# An antibody Fv against an Omegavirus helix-turn-helix DNA binding domain protein

Target: MFDSYSDADLIRLATDAPYDTEIRAELWDRADMDVAYGRGCELGTELERRGIRKPLPAIMSARVNGTAVDRYRRRWER

Starting design: VH: EVQLEESGPELVKPGASVKISCKASGYSFTSYPINWLRQKPGQGLEWIGWVYGDQIGYNEKFKDKATLTADTSSSIVYMHLSSLTSDDNAVYFCTRLSYSGKRMYWGEGTLLTVSS VL: DILMTQTPLSLPVSLGDQASISCRSSQSLLNINGNTYLEWYLQKPGQSPTLLIYKVSNRASGVPDRFSGSGSGTDFTLKISRVEAEDLGVYYCFQIHNGLGTFGAGTKLEVK

In silico complex, binder last:
Amino acid sequence: MFDSYSDADLIRLATDAPYDTEIRAELWDRADMDVAYGRGCELGTELERRGIRKPLPAIMSARVNGTAVDRYRRRWER
Amino acid sequence: EVQLEESGPELVKPGASVKISCKASGYSFTSYPINWLRQKPGQGLEWIGWVYGDQIGYNEKFKDKATLTADTSSSIVYMHLSSLTSDDNAVYFCTRLSYSGKRMYWGEGTLLTVSS
Amino acid sequence: DILMTQTPLSLPVSLGDQASISCRSSQSLLNINGNTYLEWYLQKPGQSPTLLIYKVSNRASGVPDRFSGSGSGTDFTLKISRVEAEDLGVYYCFQIHNGLGTFGAGTKLEVK
């Protein structure tokens, strides 16, 4: 899906479309890959600094109690 | 479309060296690691190492056997194998392994046969 | 290097049985970010391996829910609740931790 995009490209796209969960999911998946391969947490730290948050798990597969429901409500667009 | 194209099969004598290539296309080459694996006939998978942008990692078992390099401008990863013996008979794969459940991509495999 | 000990090496089953495969690492696979990059693969004869489970317990897309992964630290398990004929083949655990990867030796799942 995002195979042709660099990290910098995706960060720009995420900034331009802050509610797009697919772009944010891809960036956080790449942050995981960096940690796995011993490249550190630089991407994840940059994503946090920019407020690019990790998307919540899919609603149908994530059953949670009342406190967690408030966090899931914040991912919906207005 | 993501593709990994390996060089063709190799038949060599003991003590020789070979250089296997893996040309990557259809994706941002430096944004993903390429791993090298091997599988001997009827045996399991062995991890050799990876190239990830300008970084390279090795399985300690293979660090004196394999040397990994990359040409970023042409999107080709190379694996140089030295001092070959029949213990090195295997199919060698370059692969973009999964990350976070994403699709994997495999080269066709390079058959290496070391015989007298 | 990180060793992965996979057991059993051969697992004969009747179709419909539950199957359980274990992997143990020589050191904790927990990363500083709280994640563990442990995966399960199935290789059918004459085919490339396919991904079943990533990050210990997450099923890859298209993998049936009869496959489940669990574990933490050094001890990890793959379970198949009802083995079907399409599930036969060799299963591998794989880990990568701070740039060091390791495959388990494999478990051949076969009909007894």

The site was largely helical, with acidic residues surrounding a hydrophobic patch of Met33, Val35, Ala36 and Tyr37. Binder residues here carry VH or VL, numbered sequentially along each chain; unprefixed residues are the target's. All structures were predicted, and each outcome came from comparing modelled interfaces rather than from measurement.

## VL Tyr37Ile + VL Ile96Gln

The predicted effect of this pair was strongly negative. VL Tyr37 had hydrogen-bonded to Asp32, and both residues had packed against Ala36. The mutant could not be placed reliably, perhaps because it gave up a hydrogen bond and nonpolar cover together.

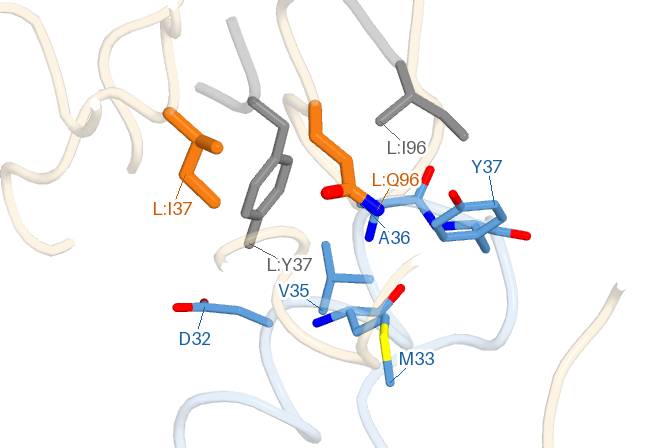
VL Tyr37Ile + VL Ile96Gln on the earlier pose, with old side chains gray, new ones orange and target residues, including Asp32, Ala36 and Tyr37, blue. Here and below, any dashes link polar atoms that lie close in one sampled model; the description keeps to bonds found in a majority of the models.

## VL Asn33Val + VL Ile96Val

This mutant scored below the starting design. VL Val33 still touched Val35, and VL Val96 still met Ala36 and Tyr37, so the contacts left the decline unexplained.

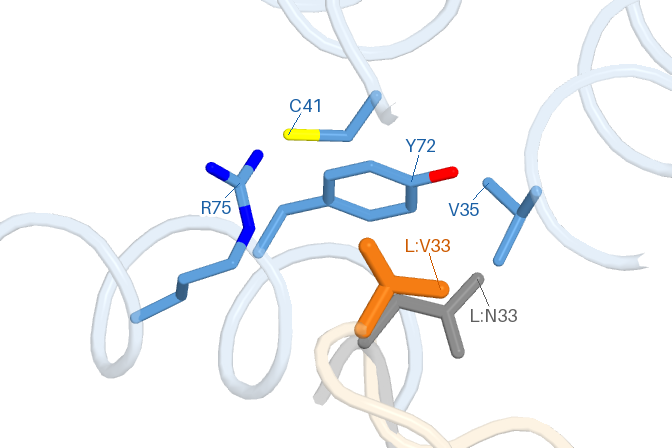
VL Asn33Val near Val35 and Cys41, with the old binder on the new pose.

## VH Ser31Arg + VL Ser61Pro

With these mutations the modelled interface improved, and both were kept. In CDR-H1, VH Ser31 had only grazed the target; arginine formed salt bridges with Asp7 and Asp34, despite the nearby positive charges of Arg30 and Arg39. VL position 61 made no lasting contact before or after, so the arginine was the likelier cause, though it was not tested alone.

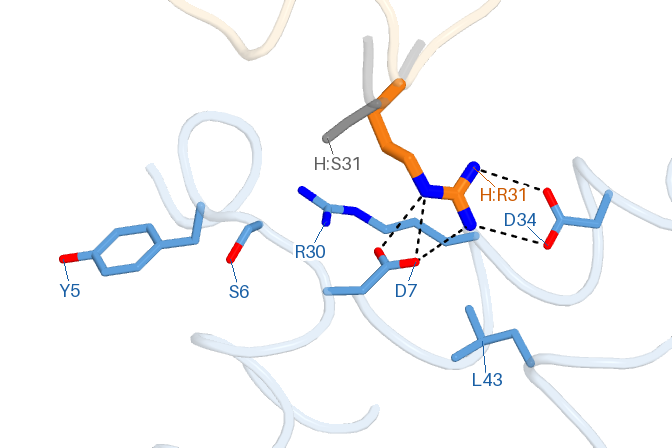
VH Ser31Arg with Asp7, Arg30 and Asp34.

## VH Thr30Phe + VL Asn98Arg

The pair scored far below the best design so far. VH Thr30 had only brushed Arg39, while VL Asn98 had shared a backbone hydrogen bond with Ala36. No dependable pose emerged; the bulkier side chains may have been hard to accommodate.

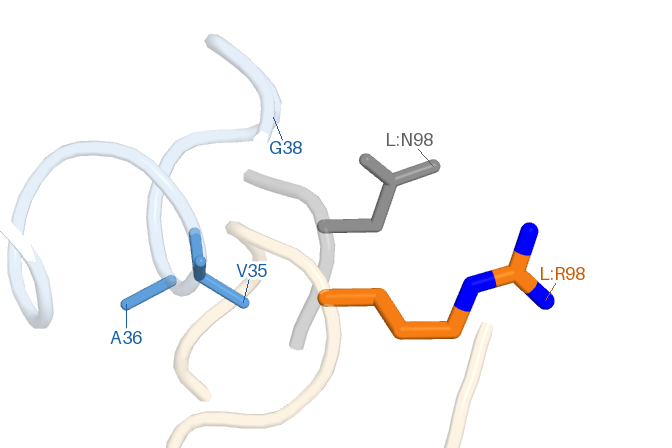
VL Asn98Arg on the earlier pose, beside Val35, Ala36 and Gly38.

## VH Arg31Pro + VL Asn98Leu

Here the modelled interface deteriorated sharply. Proline removed the salt bridges to Asp7 and Asp34, VL Leu98 lacked the backbone bond to Ala36, and the binder adopted a different pose. Either loss could have been responsible.

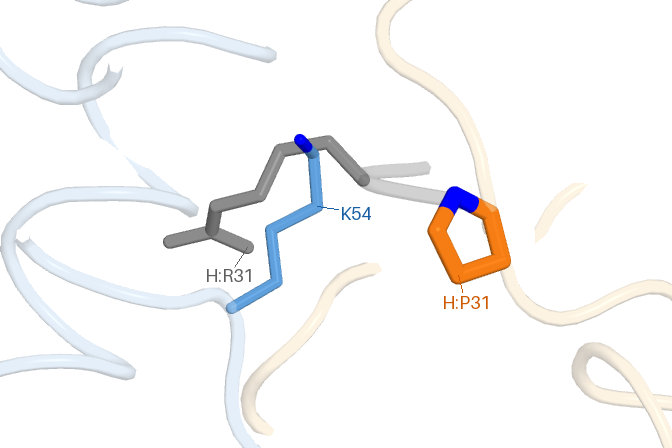
VH Arg31Pro and Lys54, with the old binder on the new pose.

## VH Tyr99Trp + VH Tyr105Arg

These CDR-H3 mutations left the prediction about level and were dropped. VH Trp99 kept the packing on Met33 and added Asp32, while VH position 105 lost its faint touch on Asp3. Losing the hydrogen bond from VH Gln55 to Arg39 may have offset any gain.

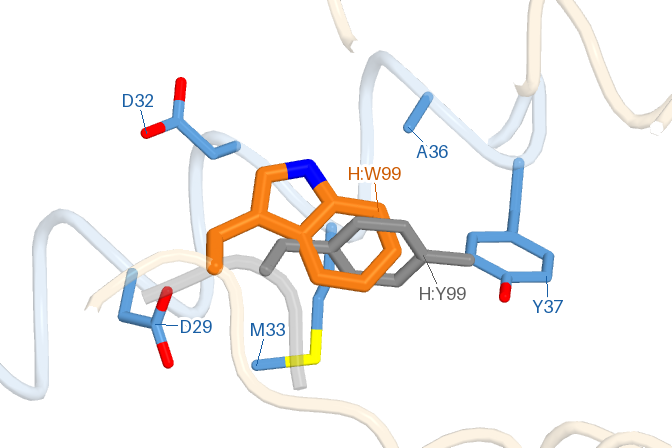
VH Tyr99Trp with Asp29, Asp32 and Met33.

## VH Gly53Glu + VL Asn33Tyr

The predicted effect was negative. Yet VH Glu53 made a salt bridge with Arg39, which glycine had hardly reached, and VL Tyr33 spread from Val35 onto Trp28, Ala31 and Asp32. Packing lost elsewhere, by VH Tyr32 on Arg30 and VH Gln55 on Arg39, possibly outweighed these additions.

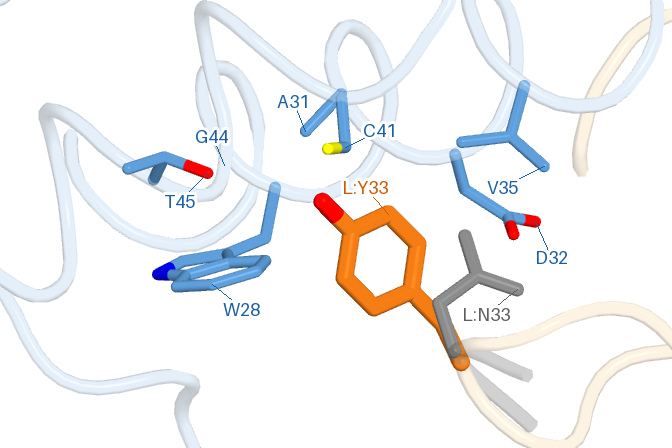
VL Asn33Tyr with Trp28, Ala31, Asp32 and Val35.

## VH Tyr27Arg + VH Gly53Arg

This mutant roughly matched the best design so far and was not retained. VH Arg53 gained salt bridges to Asp7 and Asp34, although it lay close to Arg39. Meanwhile Asp3 lost both the packing of VH Tyr27 and its backbone bond with VH Ser28, suggesting an even trade.

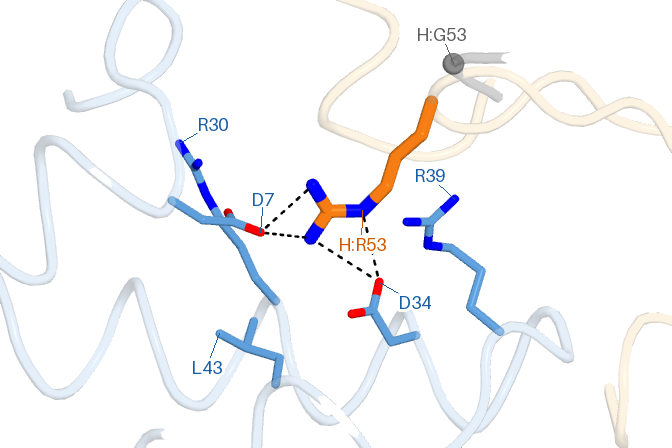
VH Gly53Arg with Asp7, Asp34 and Arg39.

## VH Pro33Ala + VL Ile96Gln

Together these had a large negative predicted effect. VH Pro33 had rested against Met33 and Tyr37, and alanine held neither. VL Gln96 exchanged packing on Ala36 and Tyr37 for a hydrogen bond to Tyr37, and the pose shifted. The patch seemed to need nonpolar cover.

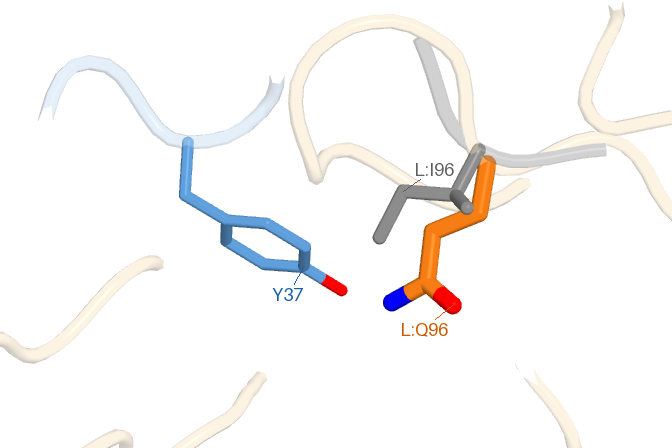
VL Ile96Gln and target Tyr37, with the old binder on the new pose.

## VH Leu97Pro

This single mutation scored above the best design so far and was carried forward. The CDR-H3 leucine had made no stable contact, whereas proline packed against Tyr37. VH Asn35 also closed onto that ring, and VH Tyr99 gained a backbone hydrogen bond to Asp29. Proline restricts the backbone, so it may have held the loop in a better-fitting shape.

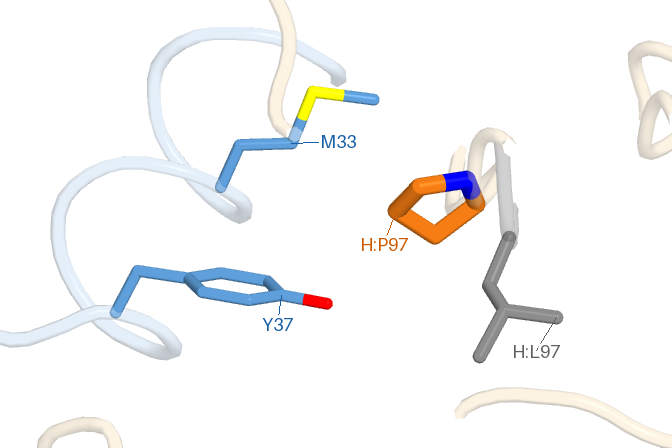
VH Leu97Pro near Met33 and Tyr37, with the old binder on the new pose.

## VH Gly53Asp + VH Met104Asp

The predicted effect was neutral, and neither mutation was kept. VH Asp53 formed a salt bridge with Arg39, while VH position 104 still had no regular partner. The pose shifted and VH residues 26 to 28 lost contacts with Asp3 and Ser4, perhaps cancelling the benefit.

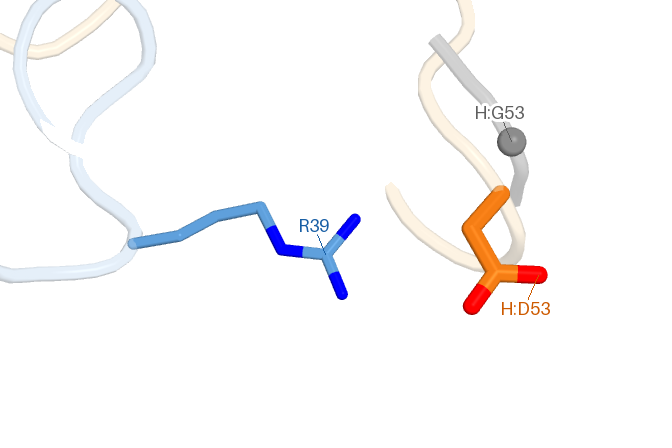
VH Gly53Asp with Arg39.

## VH Tyr52Val + VL Ile32Leu

This mutant scored about the same as the best design so far and was set aside. VH Tyr52 had covered Met33, Tyr37 and Arg39 and hydrogen-bonded to Asp34; valine, in a shifted pose, touched only Arg39. VL position 32 lost a marginal contact with Cys41. The contacts did not explain why so much loss was tolerated.

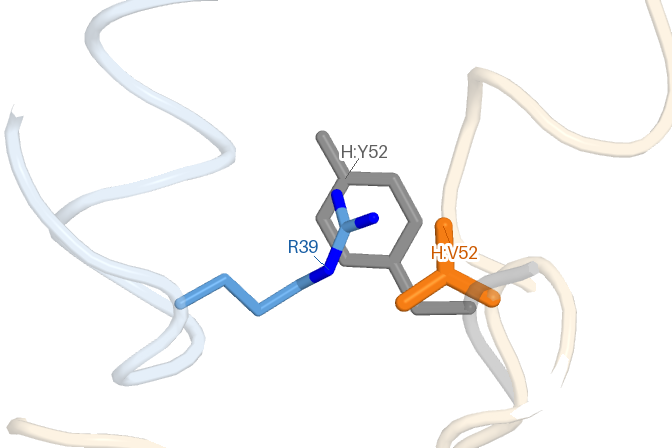
VH Tyr52Val and Arg39, with the old binder on the new pose.

## VH Gly101Ser + VL Asn31Arg

The modelled interface deteriorated greatly, leaving no trustworthy pose. VL Asn31 had lain against Val35, where a long, charged arginine may fit poorly. VH Gly101 had no persistent contact, but its flexibility could have mattered to CDR-H3.

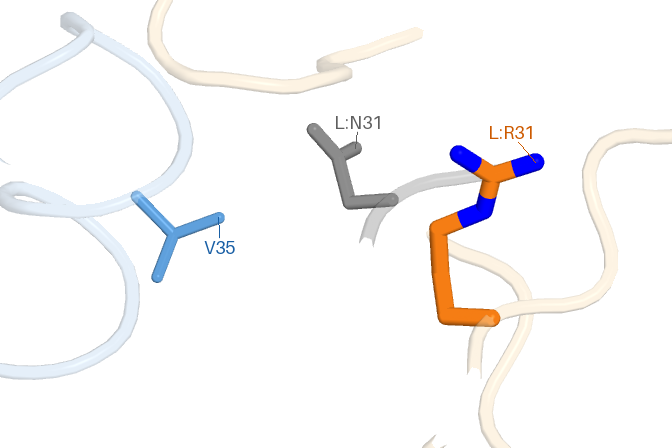
VL Asn31Arg on the earlier pose, beside Val35.

## VH Gly26Gln + VL Gly99Asp

Replacing these glycines put the mutant far below the best design so far. VH Gly26 had bonded through its backbone to Ser4, and VL Gly99 to Ala36. Added side chains may have disturbed these close approaches, but the new pose was too uncertain to tell.

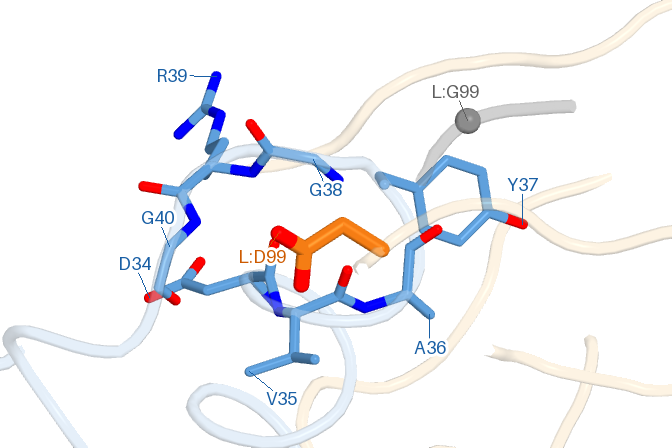
VL Gly99Asp on the earlier pose, near Ala36, Tyr37 and Gly38.

## VH Tyr52Trp + VH Ser98Asn

The predicted effect was positive, and both mutations stayed. In CDR-H2, tryptophan preserved the contacts with Met33, Tyr37 and Arg39 and packed against Asp34 instead of hydrogen-bonding to it. VH Asn98, like the serine, only skimmed Asp29 and Met33. The pose shifted, and VH Ser100 lost its hydrogen bond to Asp29. The broader ring plausibly helped, though no mutant separated the two changes.

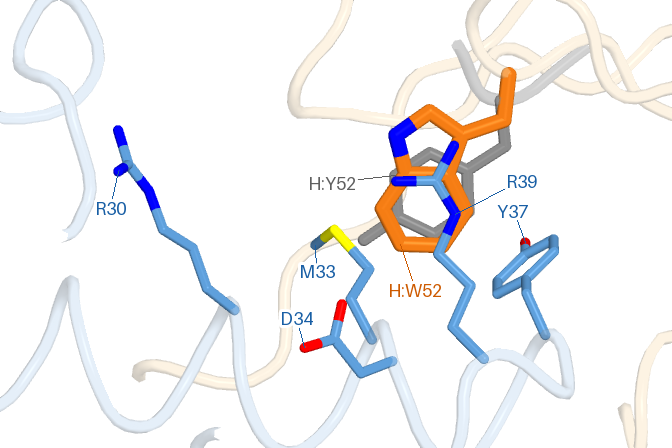
VH Tyr52Trp with Met33, Asp34, Tyr37 and Arg39.

## VH Ser31Arg + VH Tyr52Trp + VH Leu97Pro + VH Ser98Asn + VL Ser61Pro

The best design overall combined these mutations and scored far above the start, with a confidently predicted interface.

Final design: VH: EVQLEESGPELVKPGASVKISCKASGYSFTRYPINWLRQKPGQGLEWIGWVWGDQIGYNEKFKDKATLTADTSSSIVYMHLSSLTSDDNAVYFCTRPNYSGKRMYWGEGTLLTVSS VL: DILMTQTPLSLPVSLGDQASISCRSSQSLLNINGNTYLEWYLQKPGQSPTLLIYKVSNRAPGVPDRFSGSGSGTDFTLKISRVEAEDLGVYYCFQIHNGLGTFGAGTKLEVK

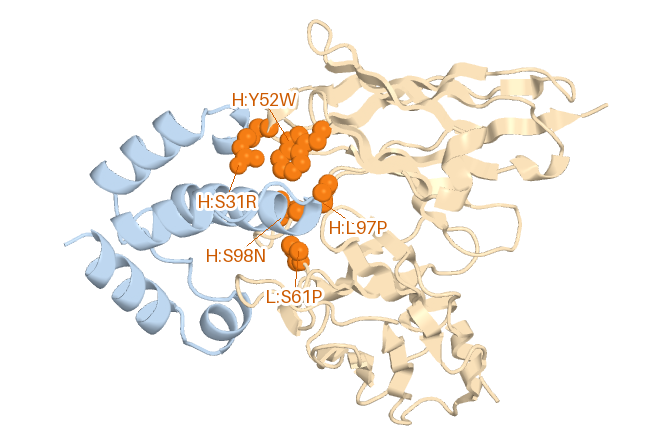
The final complex, with the target pale blue, the binder pale orange and the changed side chains as orange spheres.

The predictions favored nonpolar cover over Met33 and Tyr37: prolines at VH 33 and 97, aromatic rings at VH 32, 50 and 52, and isoleucine at VL 96, although VH 52 also tolerated valine. Around that patch, they favored positive side chains facing the acids, with VH Arg31 on Asp7 and Asp34, VH Arg96 on Asp3, VH Lys102 on Glu26 and VL Lys55 on Asp32.

They also favored keeping VL Asn31 and VL Tyr37 against Val35, and the backbone bonds from VL Asn98 and VL Gly99 to Ala36. On the evidence of paired mutations, the things to avoid were glutamine at VL 96, side chains on the backbone-bonded glycines, and new salt bridges gained at the expense of existing contacts.